Biochemist: Our target is an XRE family transcriptional regulator from Eubacteriales. Which part of its surface does the antibody Fv cover?

Structural biologist: A patch of helices and connecting loops, with basic side chains at one edge and exposed aromatic rings nearby. Every structure and binding outcome we discuss is a computed prediction rather than a measurement.

Biochemist: The target sequence is: MSLEKNIARFIKNRGIQLTVISRATGIPYMALYDTFFNEKKERQIRGKELIAVSDFLGINPKEFTDNSDGEGTREK

The starting Fv is: VH: EVQLQQSGPELVKPGASVKISCKASGYTSTFSSINWVKQSHGKNLEWIGLIDTEDGKTRYNQKFKGKATLTVDKSSRTAYMELLSLTSEDSAVYYCARSLVVDPQLQVWGAGTTVTVSS VL: DIQMTQTTSSLSASLGDRVTISCRASQDISFYLHWYQQKPDGTVNLLIFYTDILQSGVPSRFSGSGSGTDYSLTISNLEQEDIATYFCQQTNSYPHTFGGGTKLEIK

How do we keep track of residues?

Structural biologist: Binder residues carry HC or LC, for heavy or light chain, and unlabelled residues are the target's. Numbering runs sequentially along each chain. Each trial is compared with the template, meaning the best design so far.

Biochemist: Trial 1 makes HC Asp103Tyr and LC Tyr32Ser. What happens?

Structural biologist: HC Asp103, in CDR-H3, hydrogen-bonds to Tyr29 and the backbone of Leu18 and Thr19, while LC Tyr32, in CDR-L1, rests against Gln17. Predicted affinity falls, and no reliable pose emerges. A small carboxylate suits backbone amides, which a bulky ring may fail to engage, though either change could be responsible.

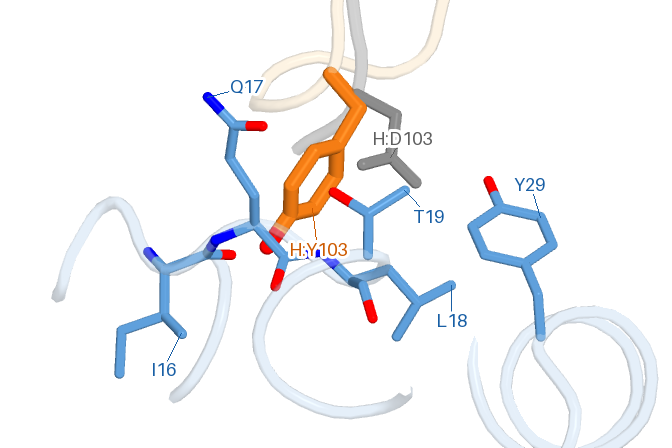
HC Asp103Tyr is overlaid on the template's pose near target Leu18, Thr19 and Tyr29, with the old side chain gray, the new orange and the target blue. Each close-up shows one of several predicted models, with close polar atoms joined by dashes; the text follows the consensus of the predictions, so the two can differ.

Biochemist: What about trial 2, HC Leu100Trp with LC Phe31Val?

Structural biologist: HC Leu100, in CDR-H3, lies against Tyr33 and Phe37, and LC Phe31, in CDR-L1, against Arg23. The pair lowers predicted affinity. The pose is uncertain, but tryptophan might crowd the aromatic patch, and valine might cover less of the arginine.

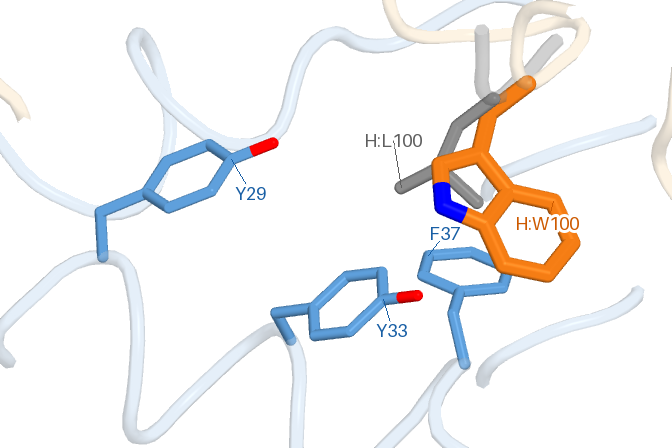
HC Leu100Trp is shown with target Tyr29, Tyr33 and Phe37.

Biochemist: Trial 3 combines HC Thr28Ala, HC Asp52Glu, HC Asp103Thr and LC Tyr50Arg.

Structural biologist: HC Thr28, in CDR-H1, hydrogen-bonds to Glu39, and HC Asp52, in CDR-H2, forms a salt bridge with Lys12. HC Asp103 holds the target backbone, and LC Tyr50, in CDR-L2, touches Thr19 and Arg23. Predicted affinity drops. With so many changes and no dependable pose, I can't assign the cause.

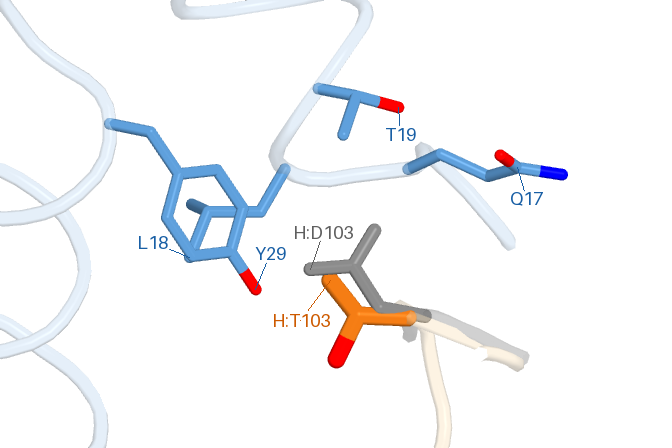
HC Asp103Thr is laid onto the template's pose beside target Leu18, Thr19 and Tyr29.

Biochemist: And HC Tyr27Phe with HC Asp52His, in trial 4?

Structural biologist: HC Tyr27, in CDR-H1, only grazes Glu39, whereas HC Asp52 pairs with Lys12. Here predicted affinity falls, and the binder's placement is unclear. Losing a negative charge beside the lysine is a plausible cost.

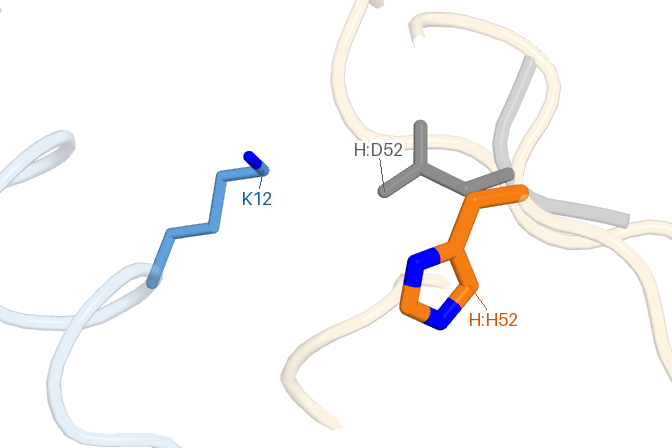
HC Asp52His appears beside target Lys12.

Biochemist: Trial 5 brings HC Phe31Trp and LC Phe49Thr.

Structural biologist: HC Phe31, in CDR-H1, nestles among Ala8, Arg9, Lys12 and Phe37. LC Phe49, a framework residue, meets Tyr29. There is a fall in predicted affinity, without a trustworthy pose. Tryptophan may be too large for that niche, or threonine too small to replace a ring.

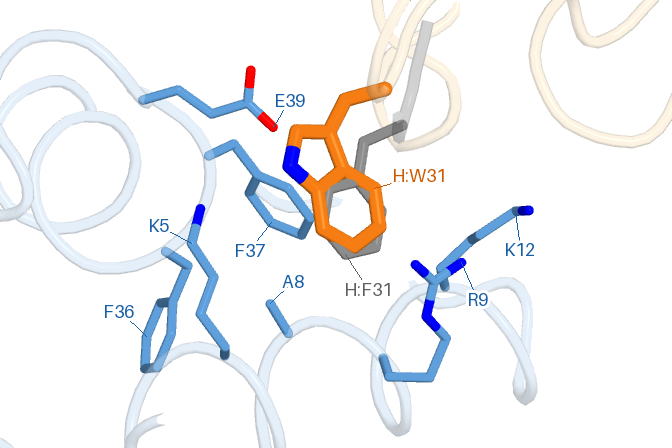
HC Phe31Trp is drawn among target Ala8, Arg9, Lys12 and Phe37.

Biochemist: Trial 6 has HC Thr28Ser, HC Val102Leu, LC Phe31Tyr and LC Leu54Gln.

Structural biologist: HC Thr28 bonds to Glu39, and HC Val102, in CDR-H3, touches Ile11, Lys12 and Phe37. LC Phe31 leans on Arg23, while LC Leu54, in CDR-L2, has no stable contact. Predicted affinity rises sharply, and this becomes the template.

HC Leu102 now lies along Lys12, Gly15, Ile16 and Gln17, with a backbone hydrogen bond to Gln17, which HC Asp103 also touches. HC Ser28 only brushes Glu39, LC Tyr31 keeps Arg23, and LC Gln54 stays unengaged. LC Tyr50 trades Arg23 for Tyr29, and LC Tyr32 loses Gln17. Leucine's longer reach toward the target loop may help, but no change is isolated.

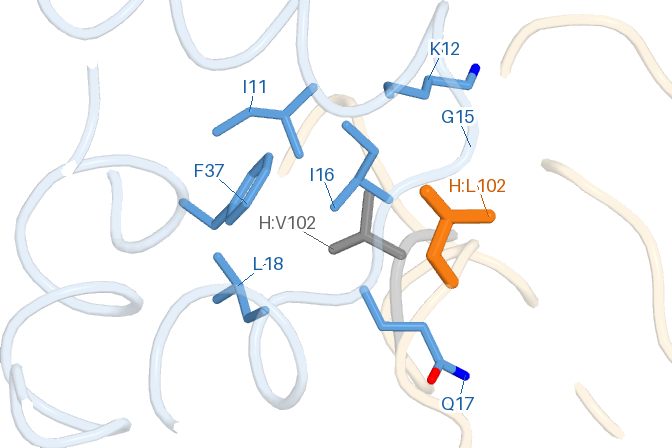
HC Val102Leu is shown with target Lys12, Gly15, Ile16 and Gln17.

Biochemist: How does trial 7 fare, with HC Leu102Phe and LC Tyr50Val?

Structural biologist: HC Leu102 follows that loop, and LC Tyr50 covers Thr19 and Tyr29. Predicted affinity falls steeply. No convincing pose results, so I can only suggest that a rigid ring fits the loop poorly, or that valine cannot span the surface tyrosine covers.

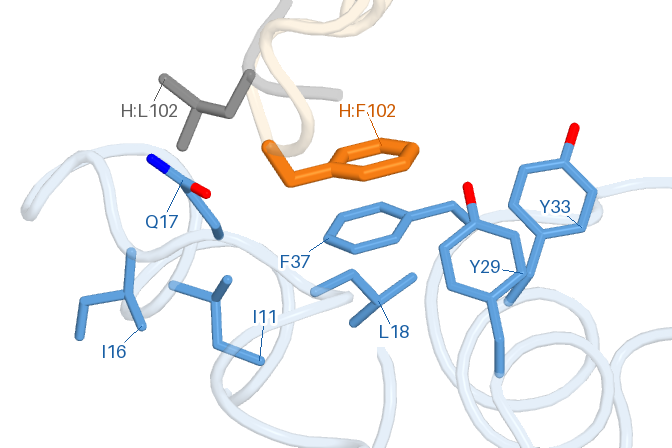
HC Leu102Phe appears with target Ile16, Gln17, Leu18 and Phe37.

Biochemist: Trial 8 pairs HC Phe31Lys with HC Leu100Ile.

Structural biologist: Both original residues touch Phe37, with HC Phe31 also against Arg9 and Lys12. The result is a large fall in predicted affinity and an uncertain pose. Lysine could be repelled by those basic neighbours, and isoleucine's earlier branching could disturb the packing.

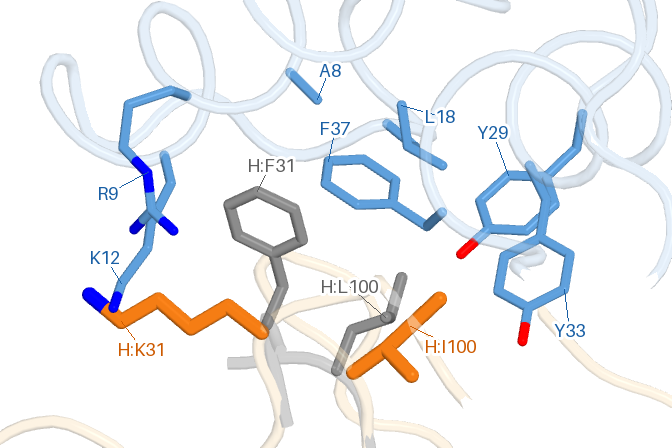
HC Phe31Lys and HC Leu100Ile are overlaid on the template's pose near target Arg9, Lys12, Tyr33 and Phe37.

Biochemist: What of HC Asp55Glu and LC Asn92Leu in trial 9?

Structural biologist: Neither HC Asp55, in CDR-H2, nor LC Asn92, in CDR-L3, contacts the target consistently. Predicted affinity rises greatly, and both changes enter the template. HC Glu55 forms a salt bridge with Lys12, and LC Tyr31 gains a hydrogen bond to Thr19, while LC Leu92 finds no steady partner. Glutamate's extra methylene probably brings its charge within reach, although the LC change may contribute indirectly.

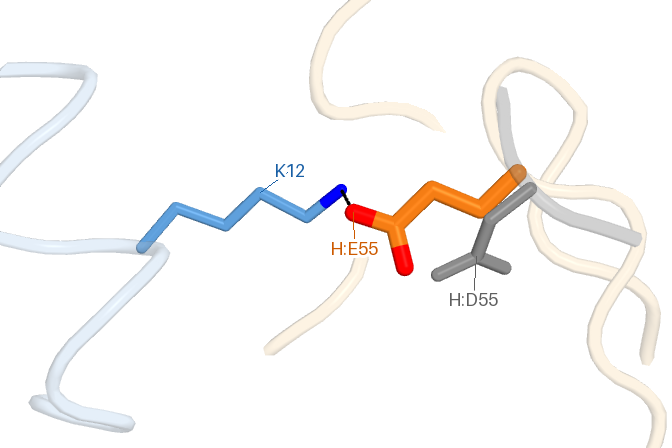
HC Asp55Glu is drawn beside target Lys12.

Biochemist: Trial 10 makes HC Thr30Ile and HC Asp103Ser.

Structural biologist: HC Thr30, in CDR-H1, hydrogen-bonds to Glu39, and HC Asp103 to Leu18, Thr19 and Tyr29. Together the changes send predicted affinity far down. The pose is unresolved, but isoleucine lacks a hydroxyl and serine lacks aspartate's charge and reach, so both polar attachments may suffer.

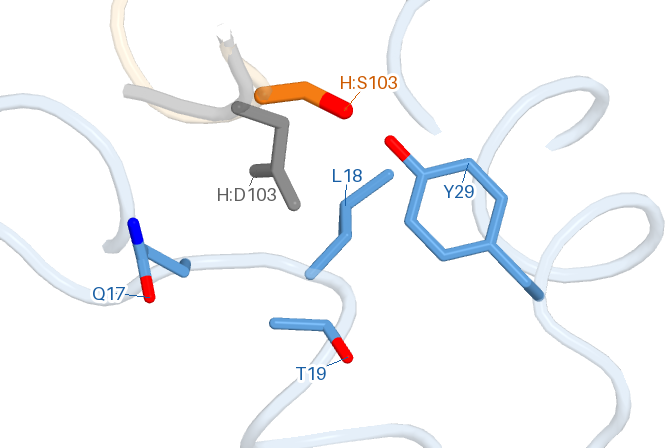
HC Asp103Ser is placed on the template's pose near target Leu18, Thr19 and Tyr29.

Biochemist: And trial 11, HC Thr53Leu with LC His96Phe?

Structural biologist: HC Thr53, in CDR-H2, and LC His96, in CDR-L3, have no lasting target contact. Predicted affinity rises, so the template takes both changes. The new residues make no steady contact either, leaving the gain unexplained.

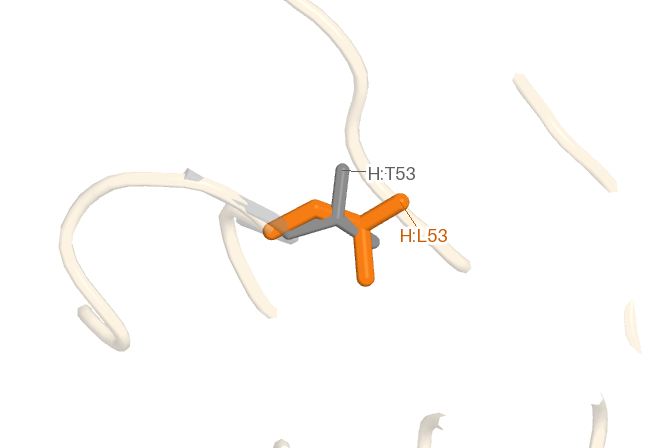
HC Thr53Leu is shown with no target residue near enough to draw.

Biochemist: Trial 12 combines HC Thr30Arg, HC Arg98Met, HC Asp103Gln and LC Tyr31Asp.

Structural biologist: The originals all make hydrogen bonds: HC Thr30 to Glu39, HC Arg98 in CDR-H3 to Tyr33, HC Asp103 to the target backbone, and LC Tyr31 to Thr19. Predicted affinity drops heavily, with no settled pose. Disrupting that polar network is a likely reason, though individual effects can't be separated.

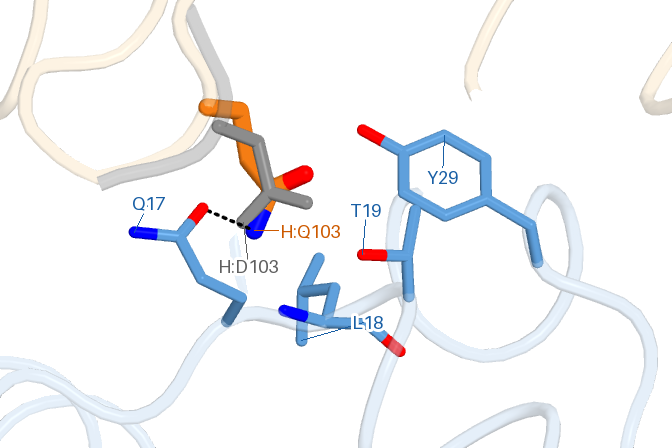
HC Asp103Gln appears with target Gln17, Leu18, Thr19 and Tyr29.

Biochemist: What do HC Gln107Trp and LC Tyr31Trp do in trial 13?

Structural biologist: HC Gln107, in CDR-H3, hardly reaches Tyr33, while LC Tyr31 bonds to Thr19 and lies against it and Arg23. Predicted affinity falls. HC Trp107 gains contact with Tyr29, Met30 and Tyr33. LC Trp31 keeps the hydrogen bond and Arg23 but loses the packing against Thr19. These contacts don't clearly explain the fall, and added packing evidently guarantees nothing.

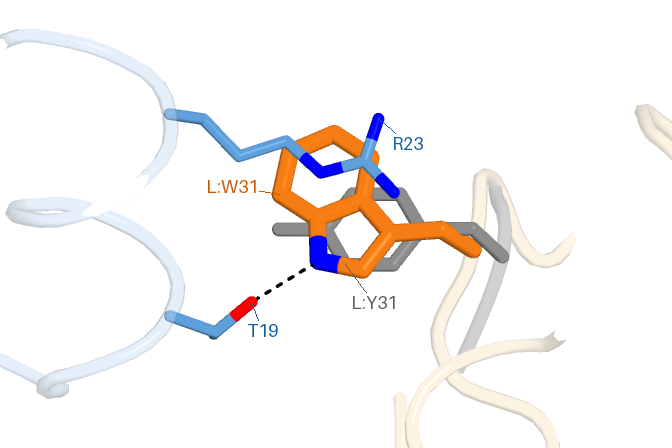
LC Tyr31Trp is drawn with target Thr19 and Arg23.

Biochemist: Trial 14 makes HC Ser29Leu and HC Leu102Val.

Structural biologist: HC Ser29, in CDR-H1, has no regular partner, and HC Leu102 touches Lys12 and the loop from Gly15 to Gln17. A steep fall in predicted affinity follows. HC Leu29 stays unengaged, while HC Val102 returns to Ile11, Lys12 and Phe37, and HC Asp103 loses Gln17. Weaker engagement of the loop seems the likelier cause.

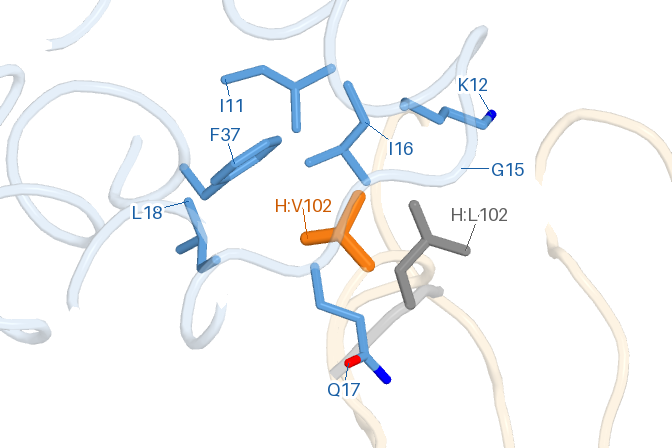
HC Leu102Val is shown with target Ile11, Lys12, Gln17 and Phe37.

Biochemist: And HC Leu102Val alongside HC Ser28Thr, in trial 15?

Structural biologist: In this template HC Ser28 has a backbone hydrogen bond to Glu39, and HC Leu102 has one to Gln17. Again predicted affinity falls sharply. Valine shifts as before, and HC Thr28 loses Glu39. HC Arg98 releases Tyr33, HC Asp103 leaves Gln17, and LC Tyr31 loses its bond to Thr19, although HC Glu1 gains a salt bridge with Lys40. The shared valine is the natural suspect, though it never appears as a lone change.

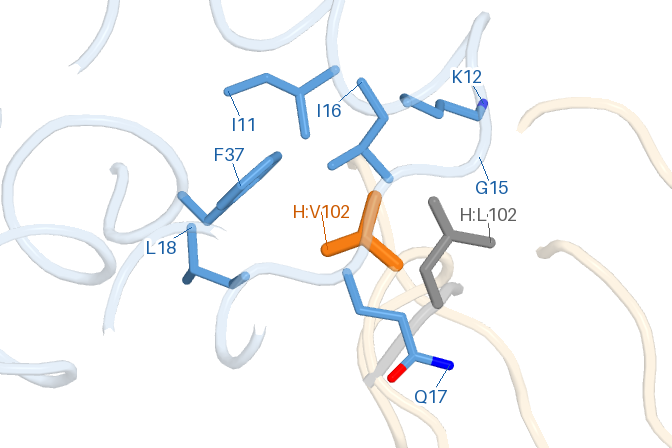
HC Leu102Val appears beside target Gly15, Ile16, Gln17 and Phe37.

Biochemist: Trial 16 pairs HC Thr30Lys with HC Leu102Gln.

Structural biologist: HC Thr30 bonds to Glu39, and HC Leu102 spans Lys12 and the loop. Predicted affinity falls a long way. HC Lys30 makes a backbone hydrogen bond with Lys12 but puts positive charge near Arg9. HC Gln102 keeps only Gly15 and Ile16, and both HC Asp103 and LC Tyr31 lose Thr19. Charge repulsion and poorer nonpolar packing may each contribute.

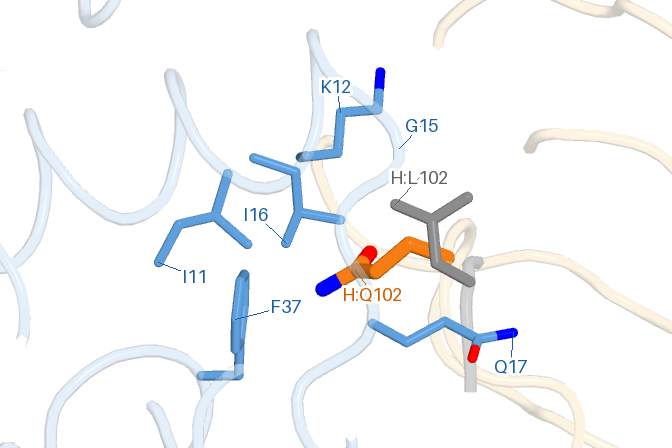
HC Leu102Gln is drawn with target Lys12, Gly15, Ile16 and Gln17.

Biochemist: Which design comes out best overall?

Structural biologist: The template from trial 11, with a confidently modelled interface and predicted affinity far above the start. It carries HC Thr28Ser, HC Thr53Leu, HC Asp55Glu, HC Val102Leu, LC Phe31Tyr, LC Leu54Gln, LC Asn92Leu and LC His96Phe.

Its sequence is: VH: EVQLQQSGPELVKPGASVKISCKASGYSSTFSSINWVKQSHGKNLEWIGLIDLEEGKTRYNQKFKGKATLTVDKSSRTAYMELLSLTSEDSAVYYCARSLVLDPQLQVWGAGTTVTVSS VL: DIQMTQTTSSLSASLGDRVTISCRASQDISYYLHWYQQKPDGTVNLLIFYTDIQQSGVPSRFSGSGSGTDYSLTISNLEQEDIATYFCQQTLSYPFTFGGGTKLEIK

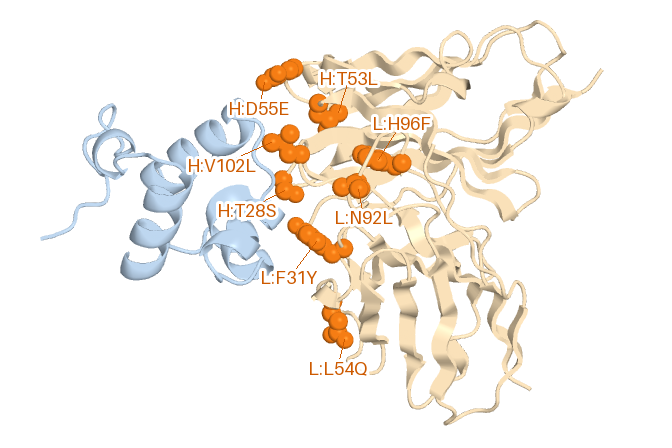
The whole final complex shows the target in pale blue, the binder in pale orange and side chains that differ from the start as orange spheres.

Biochemist: So what does this target want from a binder?

Structural biologist: Because the changes come in groups, each preference is an inference. The predictions favor acidic residues around Lys12 and Arg9, supplied by HC Asp52, HC Glu54 and HC Glu55. They favor leucine at HC 102, nonpolar and long enough to follow the loop, and aspartate at HC 103 against the Leu18 and Thr19 backbone. HC Phe31 and HC Leu100 provide hydrophobic packing around Phe37. The rings of LC Tyr31, LC Tyr32, LC Phe49 and LC Tyr50 cover Gln17, Thr19, Arg23 and Tyr29, while small, polar HC Ser28 and HC Thr30 meet Glu39.

The predictions disfavor designs that put positive charge near Arg9 and Lys12, replace HC Asp103, shrink those LC rings, or use valine, phenylalanine or glutamine at HC 102. They also offer no support for adding bulk with tryptophan at the positions tried.